# Reshaping a minibinder against an iron-molybdenum cofactor biosynthesis protein

The target is a bacterial dinitrogenase iron-molybdenum cofactor biosynthesis domain-containing protein, or possibly one domain of it: MELCFAFSTDDGENMIKEHAGQAKFFDVYTFVDGEATFLERRDNSKCKGDEAMRHGDPKKAKATMEALKNIDVLVARMYGPNLPRLLKKFLCVVVRTNKITDAIEILKENMGKIQDEYQKGESRKHLVLTA

The starting design is a 75-residue minibinder: MPNLTPKERRFLELFQAARKANRPDFEGMEFTEDDIAGLLREAAAKMPELAGMNTGSPADLRRIARVVLKVLAEN

Modelled complex:
Amino acid sequence: MELCFAFSTDDGENMIKEHAGQAKFFDVYTFVDGEATFLERRDNSKCKGDEAMRHGDPKKAKATMEALKNIDVLVARMYGPNLPRLLKKFLCVVVRTNKITDAIEILKENMGKIQDEYQKGESRKHLVLTA
Amino acid sequence: MPNLTPKERRFLELFQAARKANRPDFEGMEFTEDDIAGLLREAAAKMPELAGMNTGSPADLRRIARVVLKVLAEN
């Protein structure tokens, strides 16, 4: 099974220390046969740059969901109260590493659990993964 | 605990009850003052028992949100 994973990042190296949707970028990787390959970087920076607003803005939420179109899994250090809404669209995973490379290793070690939960569709719950 | 209005206290009770009943669903979630303010507005708009709670004052919403977050941190 090939899955597209989006990582919430401002710099392409580290996952942000804010809610997943607050990232400047979503870096998309494909996972095939235990190997992760960088696919593309999606720009979310206009949503991050709404200076007076952080969460709950309907226009910002819509733009962020457009940036996350056609992903299978979102990976972040933490989520806000919109997590149930995100789960209707894709699987959400919590990995509390700083570096994306460390998160990728944890995802590889847990890929069976991830694939099983992904296949539940809208019945899925988010996963909290540790090494 | 600070003096919350009856409706504000009811919101806090409902929020805490939801967290306790659904503890695994809340793992990995973090709430900010803005998050709680948004939840207060949504509850006031959608729940008849919370209708009339003053959500038009950003200063009041921030004050209430701080109380809610303090209670959550003490759990």

The target's site centres on a loop running from Met78 through Tyr79 and Gly80 to Pro81, followed by helical Leu83 and Pro84. Around this largely nonpolar stretch lie two strand residues (Val94, Val128), two loop histidines (His19, His126) and several positively charged side chains (Arg54, Arg85, Lys88, Arg96, Lys125).

Every structure and every change in binding described here is predicted, not measured. Each mutant is made from the running best and compared with it. At first that is the starting design, which the model cannot place on the target with confidence.

## 1. Positions 27 and 31

Changing binder glutamate 27 to phenylalanine and phenylalanine 31 to isoleucine lowers predicted affinity. The binder loop carrying both positions loses a charge and has its aromatic ring moved. Neither design has a reliable pose, so contacts cannot explain the result. The starting design stays.

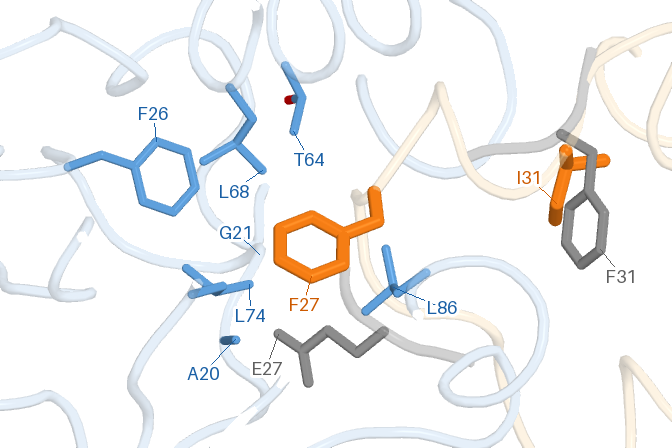
Glutamate 27 to phenylalanine and phenylalanine 31 to isoleucine, with the old binder laid onto the new pose, old side chains gray, new ones orange and target residues, including Phe26, Leu68 and Leu74, blue. Dashes in these pictures mark polar contacts in a single prediction; a bond that most other predictions lack is treated as absent in the text.

## 2. Positions 25 and 30

With aspartate 25 to tyrosine and glutamate 30 to leucine, the binder underperforms in silico. The same loop trades two acids for uncharged, more hydrophobic groups, but its placement is too uncertain to say what they touch. Both substitutions are dropped.

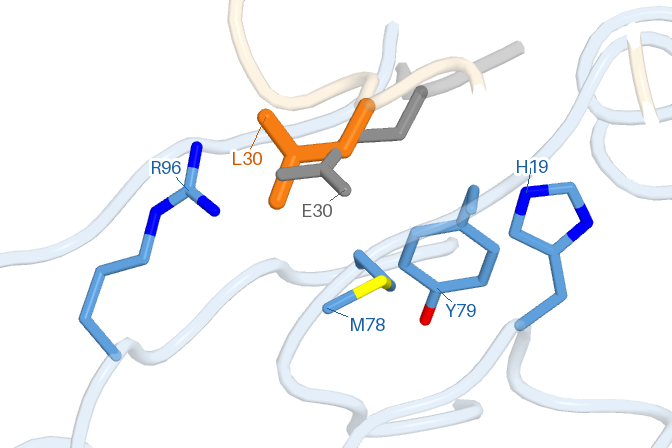
Glutamate 30 to leucine, with target His19, Met78, Tyr79 and Arg96.

## 3. Positions 35 and 67

This mutant combines aspartate 35 to glutamine in binder helix 2 with valine 67 to alanine in helix 4, and predicted affinity falls. One substitution removes a charge and the other trims a hydrophobic side chain. Without a dependable pose, the cause remains open, and neither is kept.

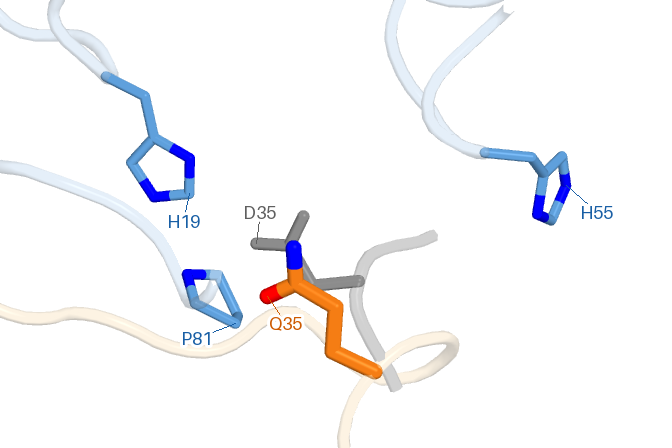
Aspartate 35 to glutamine, with target His19, His55 and Pro81.

## 4. Positions 24 and 25

Proline 24 to aspartate and aspartate 25 to leucine leave the binder less likely to bind, by the model. In effect, the loop's acid moves back one place and a rigid proline disappears. There are again no trustworthy contacts to interpret, and the starting design remains the running best.

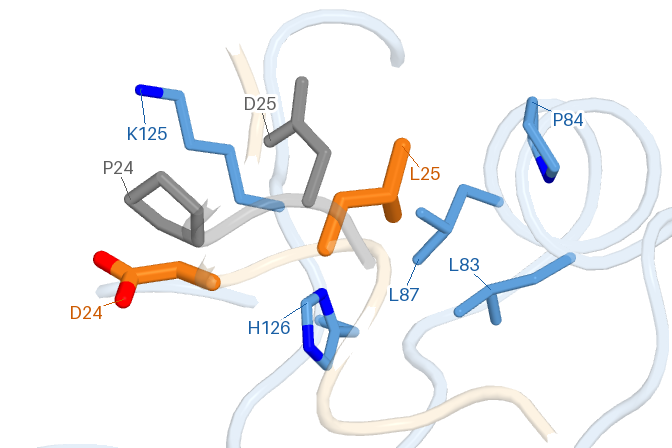
Proline 24 to aspartate and aspartate 25 to leucine, with target Leu83, Pro84, Leu87, Lys125 and His126.

## 5. Position 23

On changing binder arginine 23 to proline, predicted affinity rises. The model now settles on a pose, although Pro23 itself makes no lasting contact with the target.

The benefit is therefore probably indirect. Proline restricts the backbone and may prepare the loop for binding, while losing arginine may ease the approach to a positively charged site. This mutant becomes the running best.

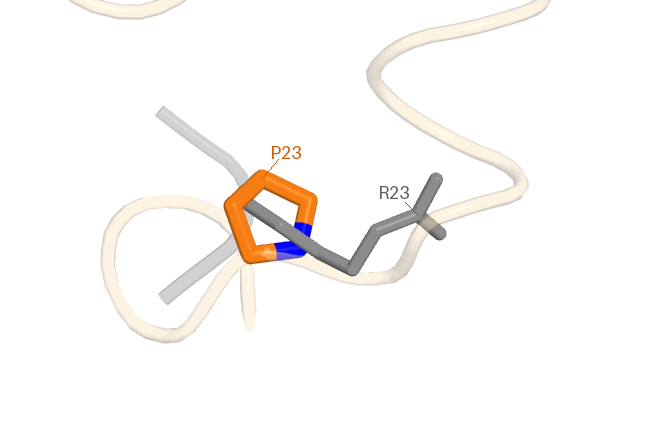
Arginine 23 to proline, with no target residue near enough to draw.

## 6. Positions 24 and 32

A binder carrying proline 24 to aspartate and threonine 32 to serine outperforms the running best in silico. Loop residue 24 only grazes target His126, before and after, and loop residue 32 has no consistent partner on the target.

Between them, however, binder Met29 now rests against target Pro84. The loop may have shifted to bring these nonpolar groups together, though neither substitution can be credited alone. Both are carried forward.

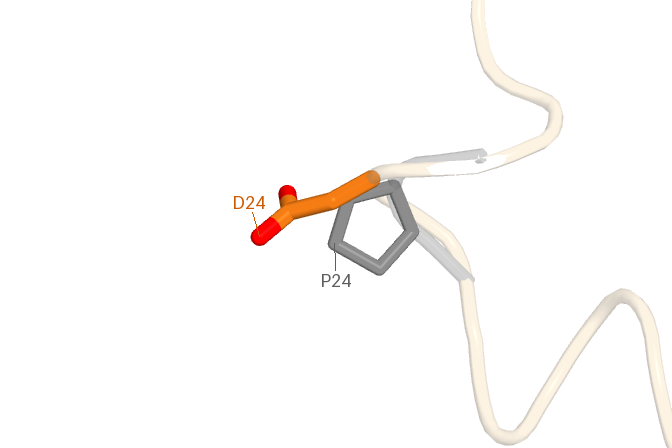
Proline 24 to aspartate, with no target residue within drawing range.

## 7. Positions 30 and 35

The binder receives glutamate 30 to isoleucine and aspartate 35 to isoleucine, and predicted affinity decreases. Like Glu30, Ile30 lies against target Met78 and pairs its backbone with that of target Tyr79, but it lacks the backbone hydrogen bond to target His19. Binder Ile35 keeps the contact with target Pro81 and adds one with His55.

The extra packing apparently cannot repay the loss of a hydrogen bond and two negative charges at a basic site. The mutant is set aside.

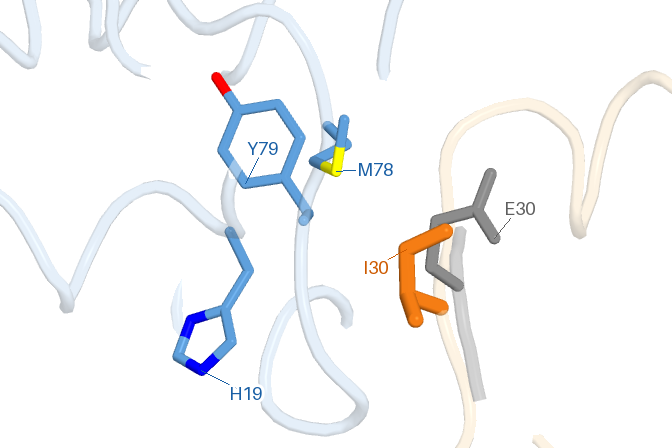
Glutamate 30 to isoleucine, with target His19, Met78 and Tyr79.

## 8. Positions 66 and 74

In binder helix 4, arginine 66 to aspartate and glutamate 74 to aspartate together increase predicted affinity. Asp74 forms a salt bridge with target Lys88, whereas the longer Glu74 has no stable partner. Residue 66 has no persistent target contact in either form, but its charge reversal makes the binder more negative.

Either the bridge or a broader electrostatic attraction could be responsible, and this pair alone cannot separate them. Both substitutions join the running best.

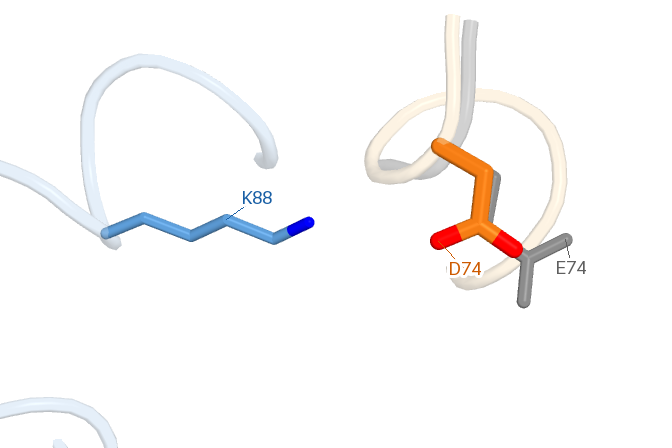
Glutamate 74 to aspartate, with target Lys88.

## 9. Position 30

Shortening binder glutamate 30 to aspartate leaves predicted affinity about the same. Asp30 preserves the existing contacts with target His19, Met78 and Tyr79, and adds packing and a further hydrogen bond to His19.

The position seems to accept an acid of either length, and a richer set of contacts need not mean a better design. The running best keeps Glu30.

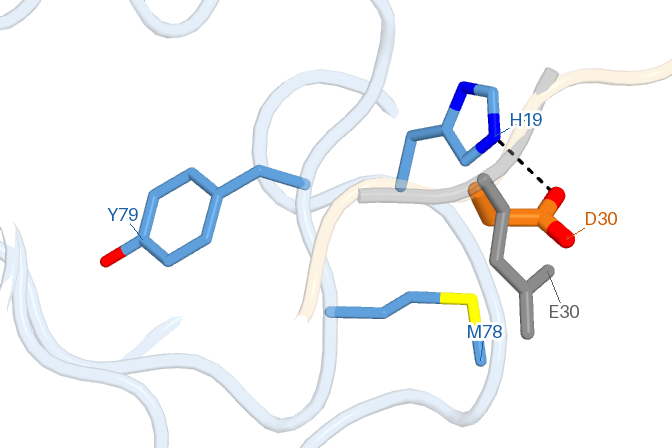
Glutamate 30 to aspartate, with target His19, Met78 and Tyr79.

## 10. Positions 72 and 75

Leucine 72 to valine and asparagine 75 to aspartate, at the binder's C-terminal end, make predicted affinity fall sharply. Val72 still touches target Pro81 and Pro84. Residue 75 exchanges a backbone hydrogen bond to target Arg85 for packing and a salt bridge with it. Elsewhere, binder Met29 loses its hold on target Pro84.

Valine is shorter than leucine and less suited to a helix, so it may loosen the nonpolar cluster around the two prolines. Whichever substitution is responsible, the new salt bridge does not rescue the mutant, which is discarded.

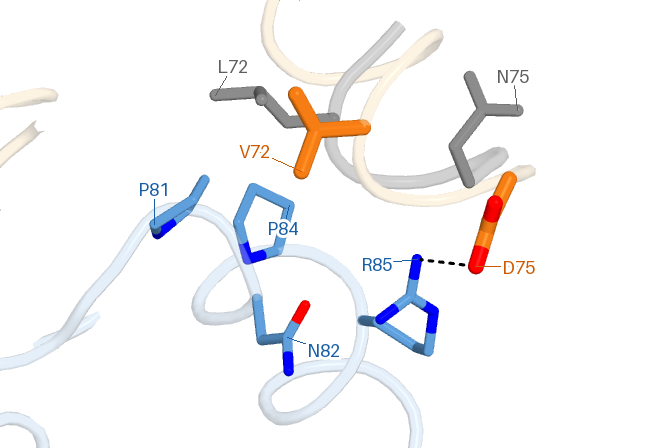
Leucine 72 to valine and asparagine 75 to aspartate, with target Pro81, Asn82, Pro84 and Arg85.

## 11. Positions 27 and 72

With glutamate 27 to histidine and leucine 72 to glutamine, the binder is far less likely to bind, by the model. In the running best, Glu27 forms a salt bridge with target Arg96, makes a backbone hydrogen bond to His126 and leans on Val128. Binder Leu72 covers target Pro81 and Pro84.

The mutant can no longer be placed reliably. Removing an acid from one anchor while making another polar plausibly undoes the pose, though their shares are unknown. Neither substitution is kept.

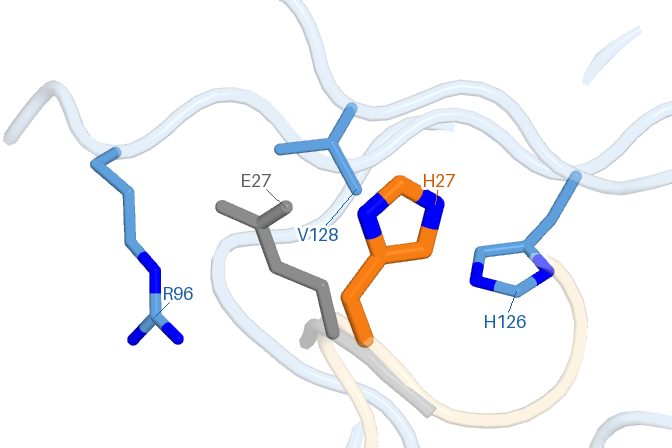
Glutamate 27 to histidine, with target Arg96, His126 and Val128.

## 12. Position 74

Reverting binder aspartate 74 to glutamate makes no appreciable difference to predicted affinity. The salt bridge with target Lys88 disappears, so it seems to contribute little.

Because this mutant retains binder Asp66, it also suggests that the gain in mutant 8 comes mainly from the charge reversal there. The running best continues with Asp74.

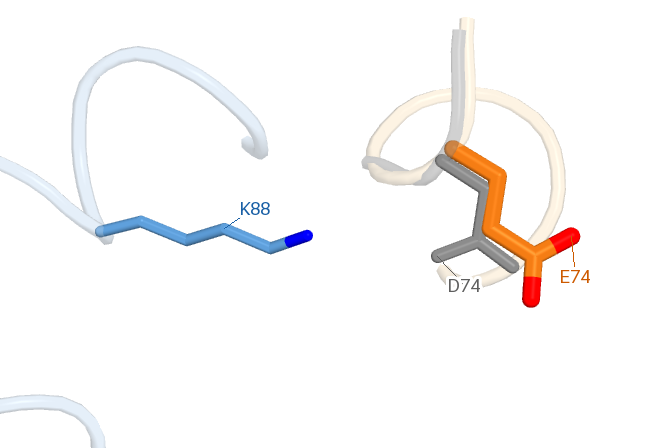
Aspartate 74 to glutamate, with target Lys88.

## 13. Positions 30 and 31

Pairing glutamate 30 to leucine with phenylalanine 31 to isoleucine gives a binder that underperforms in silico by a wide margin. Leu30 retains the contacts with target His19, Met78 and Tyr79, and even adds packing against His19, but carries no charge. Ile31 loses the contact that Phe31 makes with target Pro81.

Aromatic rings stack well on proline, so the missing ring is a plausible cause, as is the missing acid. Both substitutions are rejected.

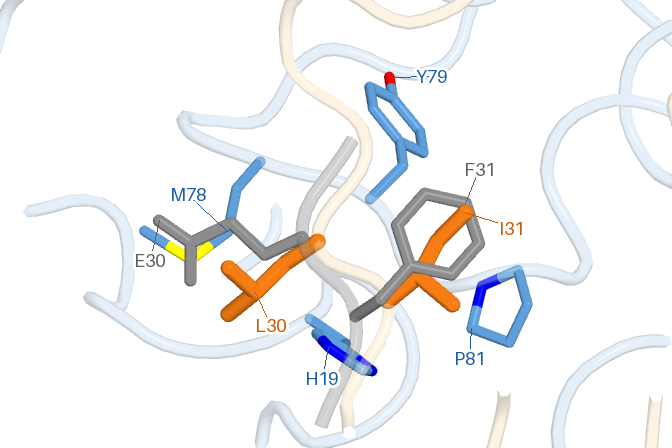
Glutamate 30 to leucine and phenylalanine 31 to isoleucine, with target His19, Met78, Tyr79 and Pro81.

## 14. Positions 40 and 68

This mutant has leucine 40 to valine in binder helix 2 and valine 68 to methionine in helix 4, and predicted affinity increases. Neither position engages the target consistently, before or after, but binder Glu30 gains a hydrogen bond and packing with target His19.

One hydrophobic side chain shrinks as another grows, which may repack the binder and adjust how it presents its loop. Similar His19 contacts bring no gain in mutant 9, so they may be only part of the explanation. This becomes the running best.

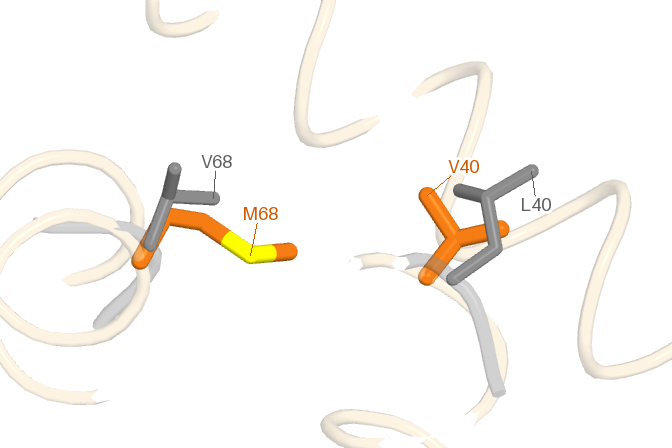
Leucine 40 to valine and valine 68 to methionine, with no target residue close enough to show.

## 15. Positions 43 and 53

After alanine 43 to serine in binder helix 2 and methionine 53 to leucine in a binder loop, predicted affinity drops steeply. Neither original residue holds a contact with the target, yet the pose becomes uncertain. Interface contacts do not explain this; a disturbance of the binder's own fold is one possibility. The running best is unchanged.

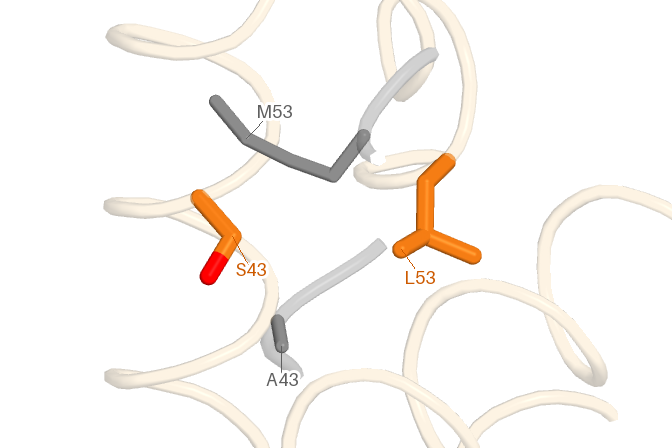
Alanine 43 to serine and methionine 53 to leucine, with the mutant laid onto the earlier design's pose and no target residue near enough to draw.

## 16. Position 27

Changing only glutamate 27 to leucine makes the binder less likely to bind, by the model. Leu27 keeps the backbone hydrogen bond to target His126 and the packing against Val128, but cannot form the salt bridge with Arg96. Binder Glu30 also loses its recently gained contacts with target His19.

This suggests that the negative charge at position 27 matters, in keeping with mutants 1 and 11, where it is removed alongside another substitution. Glu27 stays.

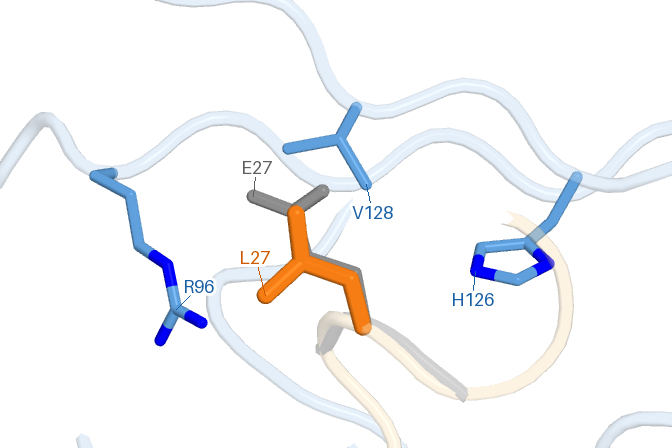
Glutamate 27 to leucine, with target Arg96, His126 and Val128.

## The resulting design

The best design overall is mutant 14: MPNLTPKERRFLELFQAARKANPDDFEGMEFSEDDIAGLVREAAAKMPELAGMNTGSPADLRRIADVMLKVLADN

It carries arginine 23 to proline, proline 24 to aspartate, threonine 32 to serine, leucine 40 to valine, arginine 66 to aspartate, valine 68 to methionine and glutamate 74 to aspartate. It far outperforms the starting design in silico, and its interface is predicted with confidence.

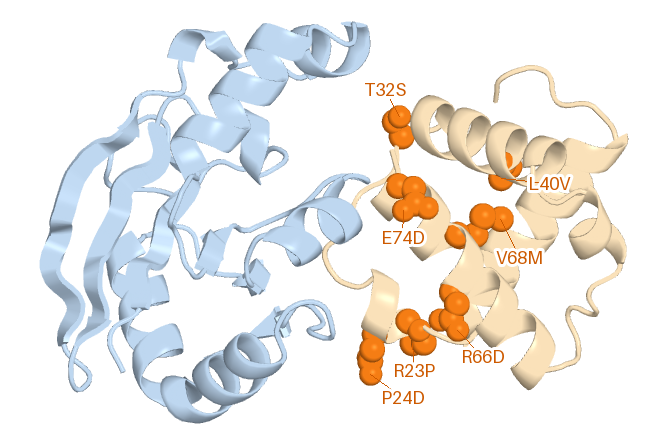
The whole final complex, with the target pale blue, the binder pale orange and side chains that differ from the start as orange spheres.

## What this target wants from a binder

The predictions favor a binder loop laid along the target's central loop, with the backbones of binder Gly28 and Glu30 hydrogen-bonded to that of target Tyr79. Beside it, they favor sizeable nonpolar side chains: binder Met29 against target Pro81, Leu83 and Pro84, binder Phe31 against Pro81, and binder Leu72 across both prolines.

Around this centre, the model prefers acids. The clearest case is binder Glu27, facing target Arg96. Position 30 takes glutamate or aspartate beside target His19, while binder Asp25 and Asp35 pair with target Lys125 and Arg54, respectively. Binder Ala73 and Asn75 add backbone hydrogen bonds to target Lys88 and Arg85, whereas the salt bridge from position 74 appears dispensable.

The predictions argue against replacing the acids at binder positions 25, 27, 30 and 35 with neutral residues, removing the ring at 31, or making 72 smaller or polar, although only position 27 has such a loss tested alone. They also reward attention to residues with little or no target contact. Proline at 23, aspartate at 66, and the pairs Asp24 with Ser32 and Val40 with Met68 are all favored, probably through loop shape, overall charge and internal packing, while Ser43 with Leu53 is strongly disfavored.